Reading mutations in a minibinder against a Thermococcus MIP18 family-like protein

The target is a MIP18 family-like domain-containing protein from Thermococcus, possibly one domain of it: MGIEEEAIKRLRNVKDPVTEENIVDLGMVVSIVEDEDGVRLYLDLSRGTHGPFMDALTWPVRAKIVRDAVAVLSDLGKVEILDAKSFQRYYPEDD

The starting binder has 83 residues: SSLEEEFLKDPRVQRFIKKVVKFWAEELNISEEEARKLVIKEMLKVIRKLKKMSKEELKKRKAEWNDPPGEVMAEELLKEKSQ

Folding the sequences together gives this model.
Amino acid sequence: MGIEEEAIKRLRNVKDPVTEENIVDLGMVVSIVEDEDGVRLYLDLSRGTHGPFMDALTWPVRAKIVRDAVAVLSDLGKVEILDAKSFQRYYPEDD
Amino acid sequence: SSLEEEFLKDPRVQRFIKKVVKFWAEELNISEEEARKLVIKEMLKVIRKLKKMSKEELKKRKAEWNDPPGEVMAEELLKEKSQ
Repeated sequence: MGIEEEAIKRLRNVKDPVTEENIVDLGMVVSIVEDEDGVRLYLDLSRGTHGPFMDALTWPVRAKIVRDAVAVLSDLGKVEILDAKSFQRYYPEDD
Repeated sequence: SSLEEEFLKDPRVQRFIKKVVKFWAEELNISEEEARKLVIKEMLKVIRKLKKMSKEELKKRKAEWNDPPGEVMAEELLKEKSQ
């Protein structure tokens, strides 16, 4: 099983706690790229949470989704998570 | 007002509030009671923005949403604007 297939399997255990569906089935996982140091995940968080209330009020939920994704992927190497549209980096933070 | 009261009674809205409040409380390290107050305050701000939309804008944007409270509010606002 390749790294991409293993990562997808693990990400099915990450749920959006508002919809209670896993982020793979929600279509949030756009692509997974293996590099020499680990795994880069491109997320589209709008697939599960998008709209006026979701955008304003679910930032702690989105932060949790990113943390949960890091947790399930972390032993595959270094983890980088970016927004699939803007390429804003969610993890690791630049601070 | 009765629009806000009807919105807040909707089961889809209540389910959203309950879940979001837990995550706000955890992330901000505050009680759920305090988190609920903040969440409702922010939701009222969103309602004010939505009330400013024309009927045409609201229909167009509603079609793009995956947002249960937004769907509920749009349903209520579209009823009002059709009168």

The site centers on a hydrophobic helical stretch of the target carrying P52, F53, M54, L57, W59, P60 and V61, followed by the positively charged K64 and R67. Two target loops flank it, one with P17, V18 and E20, the other running from G48 to G51. All structures and binding effects here are computed predictions, not experimental measurements.

Step 1 makes N to G at position 29 and P to A at position 69. Binder N29 has no lasting contact with the target, while P69 rests on target F53. The pair is predicted to be neutral, so the starting design remains the running best. A69 still reaches F53, suggesting that this contact does not need a proline ring.

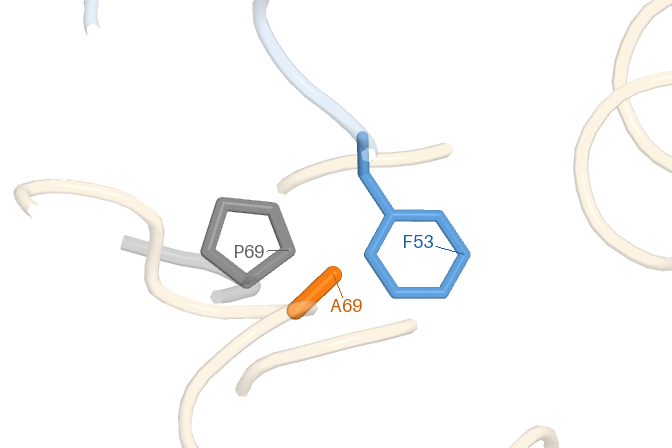
P to A at position 69 beside target F53, with the old side chain gray, the new one orange and the target blue. Here and below, any dashes link polar atoms that lie close in one sampled model; the description keeps to bonds found in a majority of the models.

Step 2 tries F to I at position 7 and E to R at position 64. Binder F7 lies against target F53, and E64 just grazes target H50. The variant ranks far lower and cannot be placed on the target with confidence. Losing aromatic packing may matter, but there are no reliable new contacts to show which mutation is responsible.

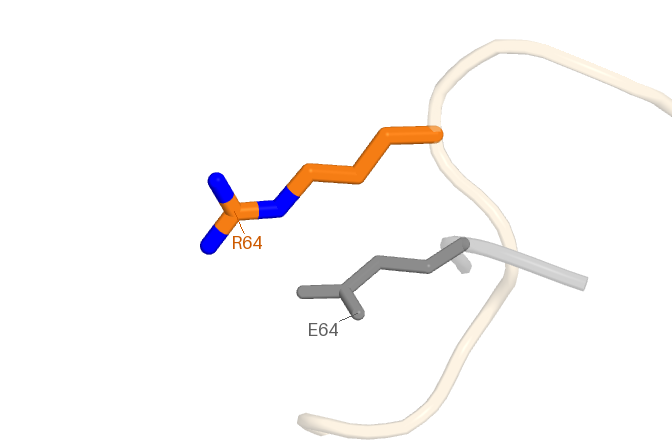
E to R at position 64, with the variant laid onto the earlier design's pose.

Step 3 pairs E to F at position 27 with M to V at position 43. Binder E27 touches target W59 and P60 and forms a salt bridge with R67, while binder M43 covers target F53 and L57. The ranking hardly moves. F27 keeps W59 and P60 and adds target A63, and V43 keeps only F53. New nonpolar contact may offset the lost salt bridge.

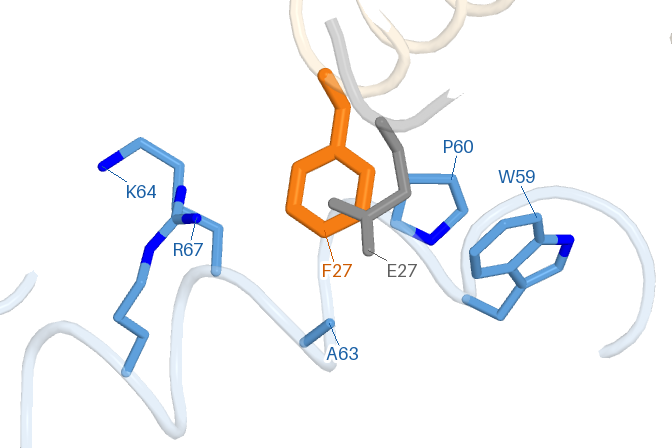
E to F at position 27, with target W59, P60, A63 and R67.

Step 4 combines W to H at position 24 with P to A at position 69, the neighbor of target F53. Binder W24 sits against target L57, W59 and P60 and hydrogen bonds to the L57 backbone. The predicted effect is neutral. H24 loses the hydrogen bond but touches the same residues, so a ring that preserves the packing may suffice.

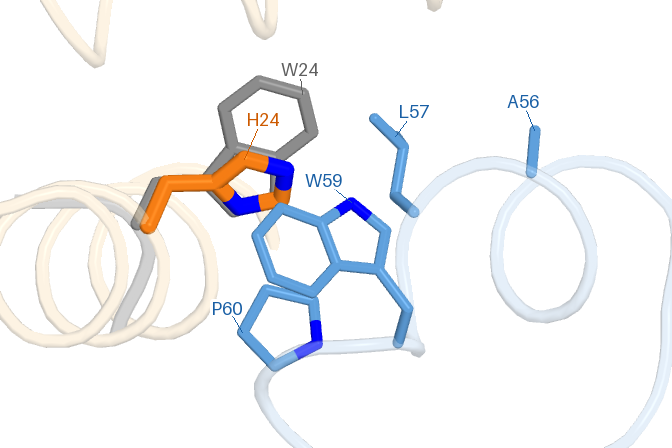
W to H at position 24, with target L57, W59 and P60.

Step 5 makes F to V at position 23, again with P to A at position 69. Binder F23 contacts target P17, V61 and K64, and P69 contacts target F53. This is predicted to be strongly beneficial and becomes the running best. V23 keeps its predecessor's partners and adds target P60, while binder E26 gains salt bridges to target K64 and R67. The smaller side chain plausibly lets the helix settle so that these charges meet. A69 appears in two neutral variants, which points toward V23, although neither mutation is tested alone.

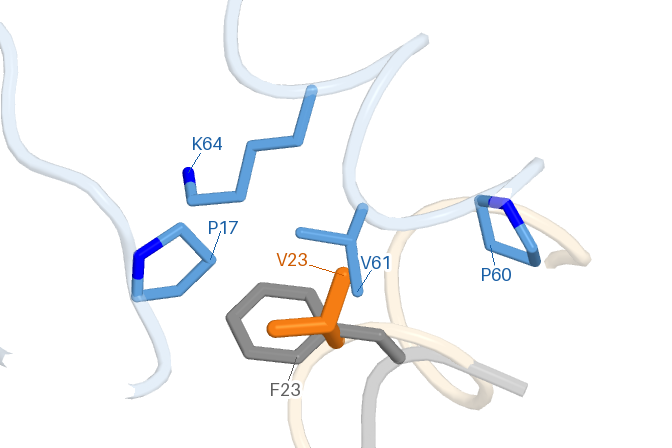
F to V at position 23, with target P17, P60, V61 and K64.

Step 6 introduces E to W at position 27 and L to F at position 28. Binder E27 now touches target P60 and K64 and pairs with R67, and binder L28 touches target W59. The design ranks lower. Both new rings reach W59 and P60, but the E27 salt bridge disappears, as does the one from binder E26 to target K64. Since step 3 tolerates losing E27, the added bulk or the wider loss of charge pairing is a likelier cause.

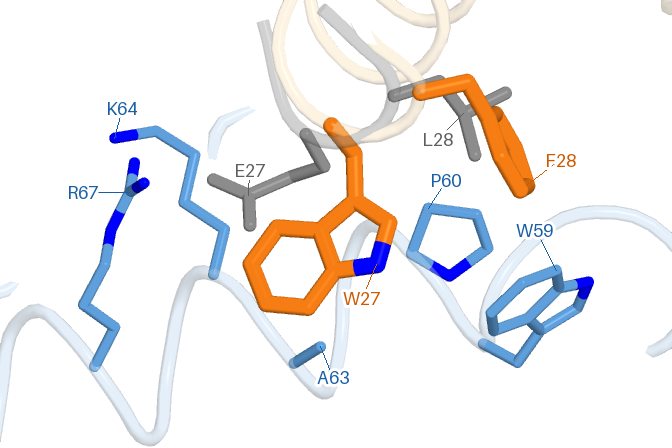
E to W at position 27 and L to F at position 28, with target W59, P60, K64 and R67.

Step 7 tests V to M at position 39, which touches target L57, and L to M at position 50, which touches target P52 and F53. Together they are predicted to be neutral. Each methionine keeps the same partners, so both positions seem to accept another nonpolar side chain.

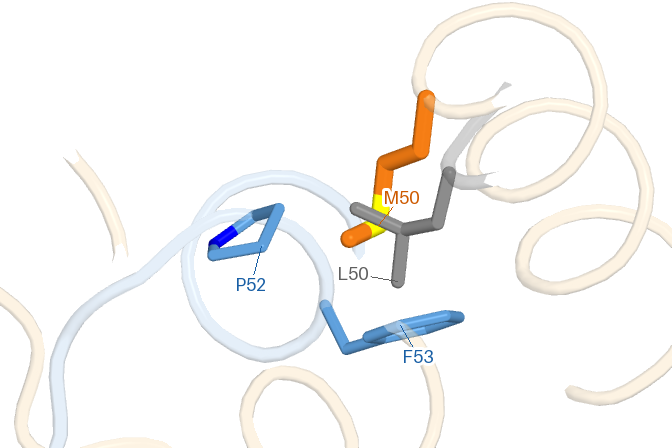
L to M at position 50, with target P52 and F53.

Step 8 makes R to E at position 48 and E to S at position 64. Binder R48 has no persistent target partner, and E64 hydrogen bonds through its backbone to target H50. The rank is essentially unchanged. S64 keeps that bond, as one might expect of a main-chain interaction.

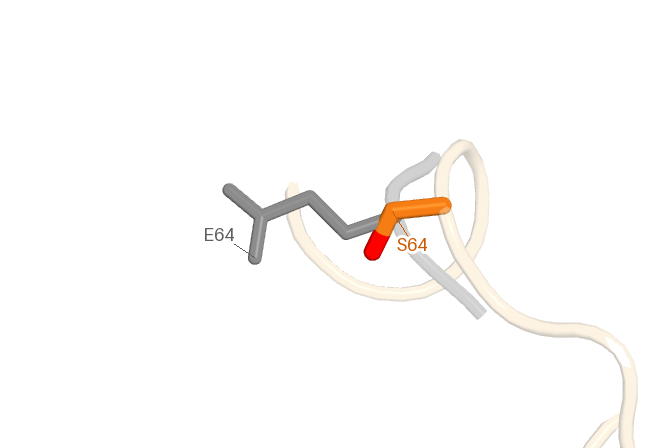
E to S at position 64, with no target residue close enough to draw.

Step 9 brings E to K at position 42 and V to W at position 46. Binder E42 leans on target L57, and V46 on target P52 and F53. The pair is predicted to be strongly deleterious. K42 still touches L57, while W46 keeps F53 but trades P52 for target A56. Tryptophan may be too large here, though the charge reversal could also contribute.

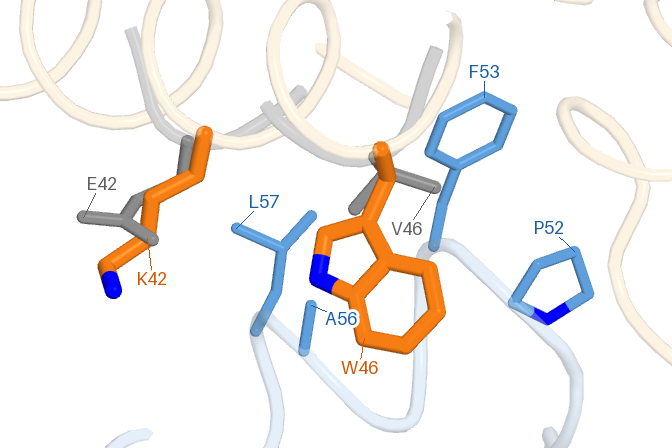
V to W at position 46 and E to K at position 42, with target P52, F53, A56 and L57.

Step 10 makes V to M at position 20 and I to V at position 47. Binder V20 touches only target L57, and I47 only target F53. This design ranks higher and becomes the running best. M20 spans target M54, L57 and V61, and V47 retains F53. The long, flexible methionine probably fills hydrophobic space beyond valine's reach, although the two mutations are not separated.

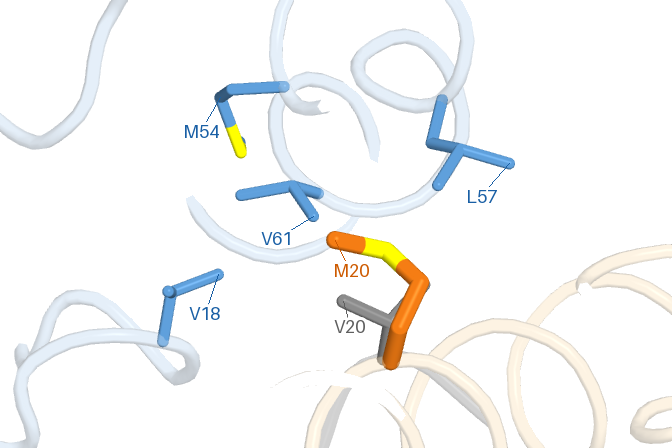
V to M at position 20, with target V18, M54, L57 and V61.

Step 11 tries K to Y at position 19 and D to S at position 67. Binder K19 touches target V18 and pairs with target E20. Binder D67 lies along target G51, P52 and F53 and hydrogen bonds to the F53 and M54 backbone. The result ranks far lower. Y19 keeps V18 without the salt bridge, and S67 only brushes the target loop. Aspartate suits the exposed backbone NH groups at the start of a helix, so losing that cap is a likely cost, alongside the lost charge pair.

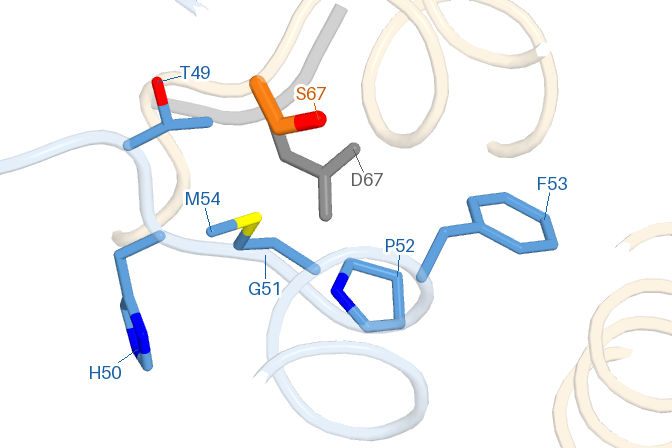
D to S at position 67, with target T49 through M54.

Step 12 makes W to L at position 24 and W to N at position 65. Binder W24 contacts target L57 and P60, and W65 covers target G51 and P52. The prediction is deleterious. N65 keeps its neighbors with a smaller surface. L24 touches target W59 and P60 but leaves L57, as do binder F16 and V39. Given step 4, reduced packing is a more plausible cause than the missing hydrogen bond to L57.

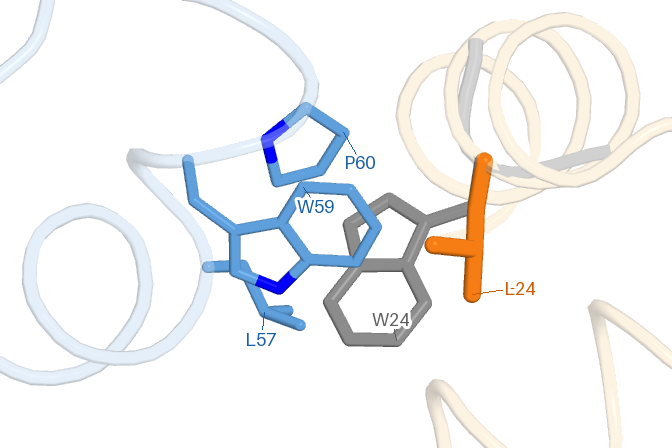
W to L at position 24, with target L57, W59 and P60.

Step 13 combines E to V at position 6 with N to G at position 29, neither in stable contact with the target. The mutations are predicted to be neutral. The new residues also stay out of the interface, which is probably why.

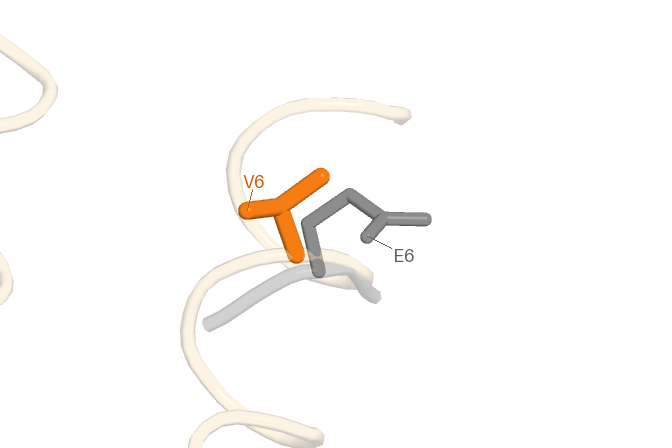
E to V at position 6, with no target residue close enough to draw.

Step 14 tests L to F at position 28, next to target W59, and W to Y at position 65, next to target G51 and P52. It ranks lower. Both keep their partners and F28 adds target P60, but binder K19 loses its salt bridge and V23 loses target K64. F28 also appears in step 6, yet the local contacts do not explain the drop.

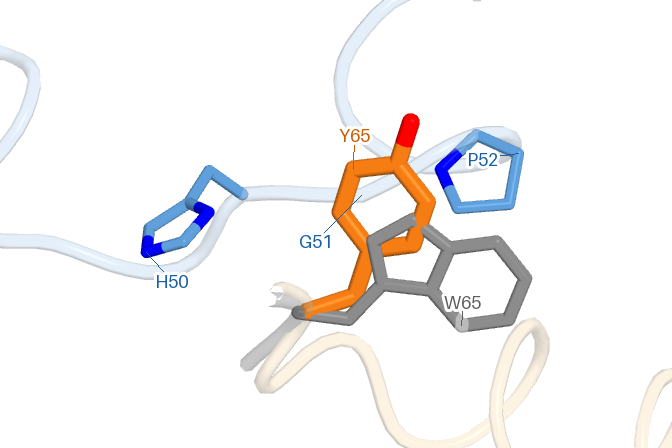
W to Y at position 65, with target H50, G51 and P52.

Step 15 makes F to W at position 16 and A to N at position 69. Binder F16 meets target V18, F53, M54 and L57, and A69 meets target F53. This is predicted to be deleterious. N69 stays on F53, but W16 keeps only M54 and L57, both of which binder M20 loses. The larger ring may be displacing its neighbor.

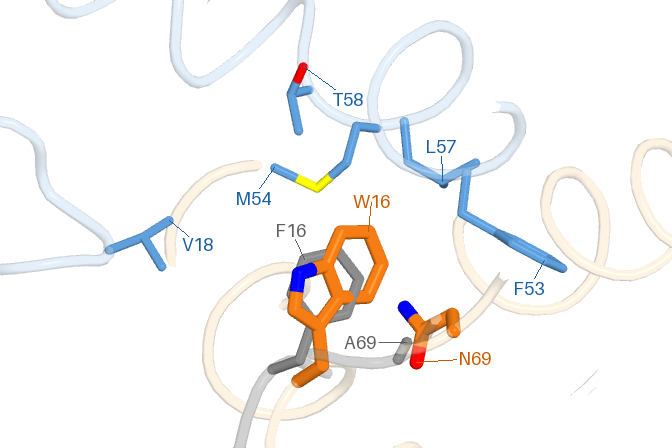
F to W at position 16 and A to N at position 69, with target V18, F53, M54 and L57.

Step 16 pairs V to F at position 23 with E to M at position 76. Binder V23 touches target P17, V61 and K64, while E76 has no regular target contact. The variant ranks far lower. F23 trades K64 for target V18, and binder F16 and K19 both lose V18, with K19 also losing its salt bridge. M76 remains outside the interface, so crowding at position 23 is the likely explanation, consistent with step 5.

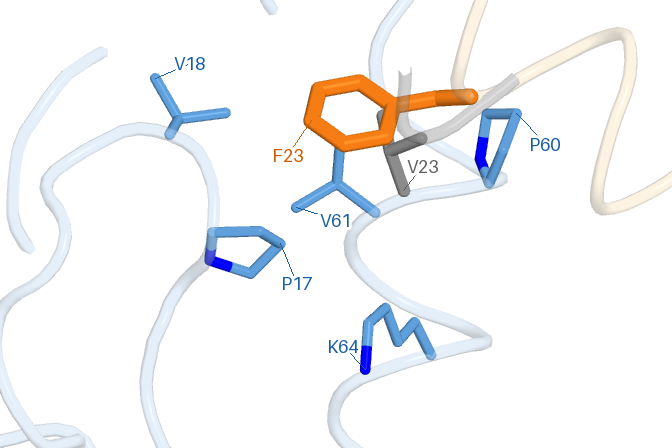
V to F at position 23, with target P17, V18, V61 and K64.

Step 17 makes E to R at position 26 and D to K at position 67. Binder E26 pairs with target K64 and R67, and binder D67 bonds to the backbone of target F53 and M54. The predicted effect is strongly deleterious. R26 puts a positive charge near target R67, and binder K67 only skims target T49. Repulsion and loss of the helix cap probably both contribute.

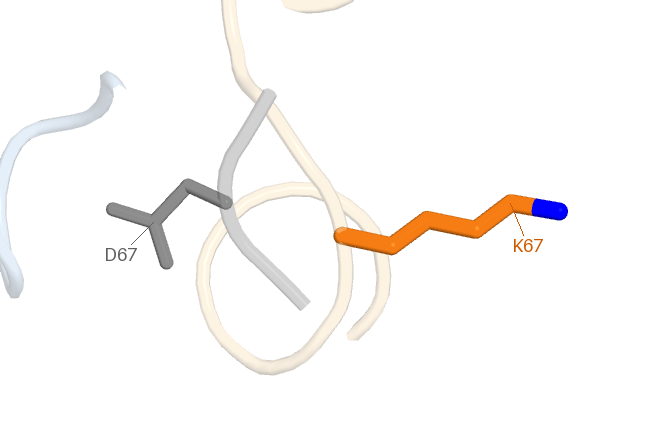
D to K at position 67, with the old binder laid onto the new pose.

The best design overall comes from step 10 and ranks far higher than the start. It carries V to M at position 20, F to V at position 23, I to V at position 47 and P to A at position 69: SSLEEEFLKDPRVQRFIKKMVKVWAEELNISEEEARKLVIKEMLKVVRKLKKMSKEELKKRKAEWNDPAGEVMAEELLKEKSQ

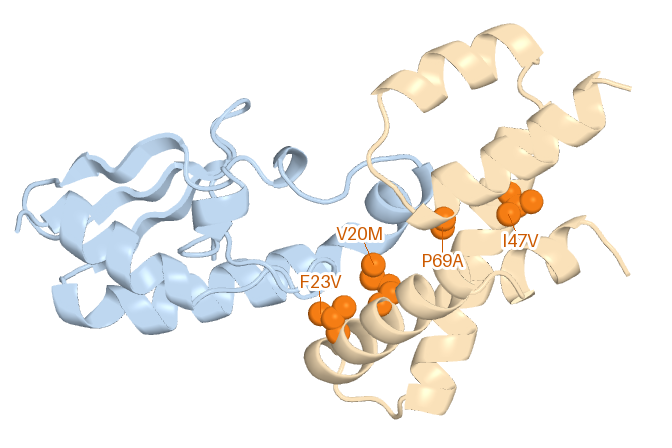
The final complex, with the target pale blue, the binder pale orange and the side chains that differ from the start as orange spheres.

Against this target, the predictions favor a closely fitted hydrophobic surface around target F53 and L57, supplied by binder F7, F16, M43, V46, V47 and L50. They favor a long, flexible side chain at binder position 20, a small nonpolar one at 23, a ring at 24 and probably tryptophan at 65. Binder positions 39, 43, 50 and 69 tolerate modest nonpolar swaps.

Around that core, they favor binder D67 capping the target helix, E26 facing target K64 and R67, and more tentatively K19 near target E20. They disfavor positive charge at binder positions 26 and 67 and extra bulk at 16, 23, 28 and 46, though each of these preferences is inferred from mutations made in pairs.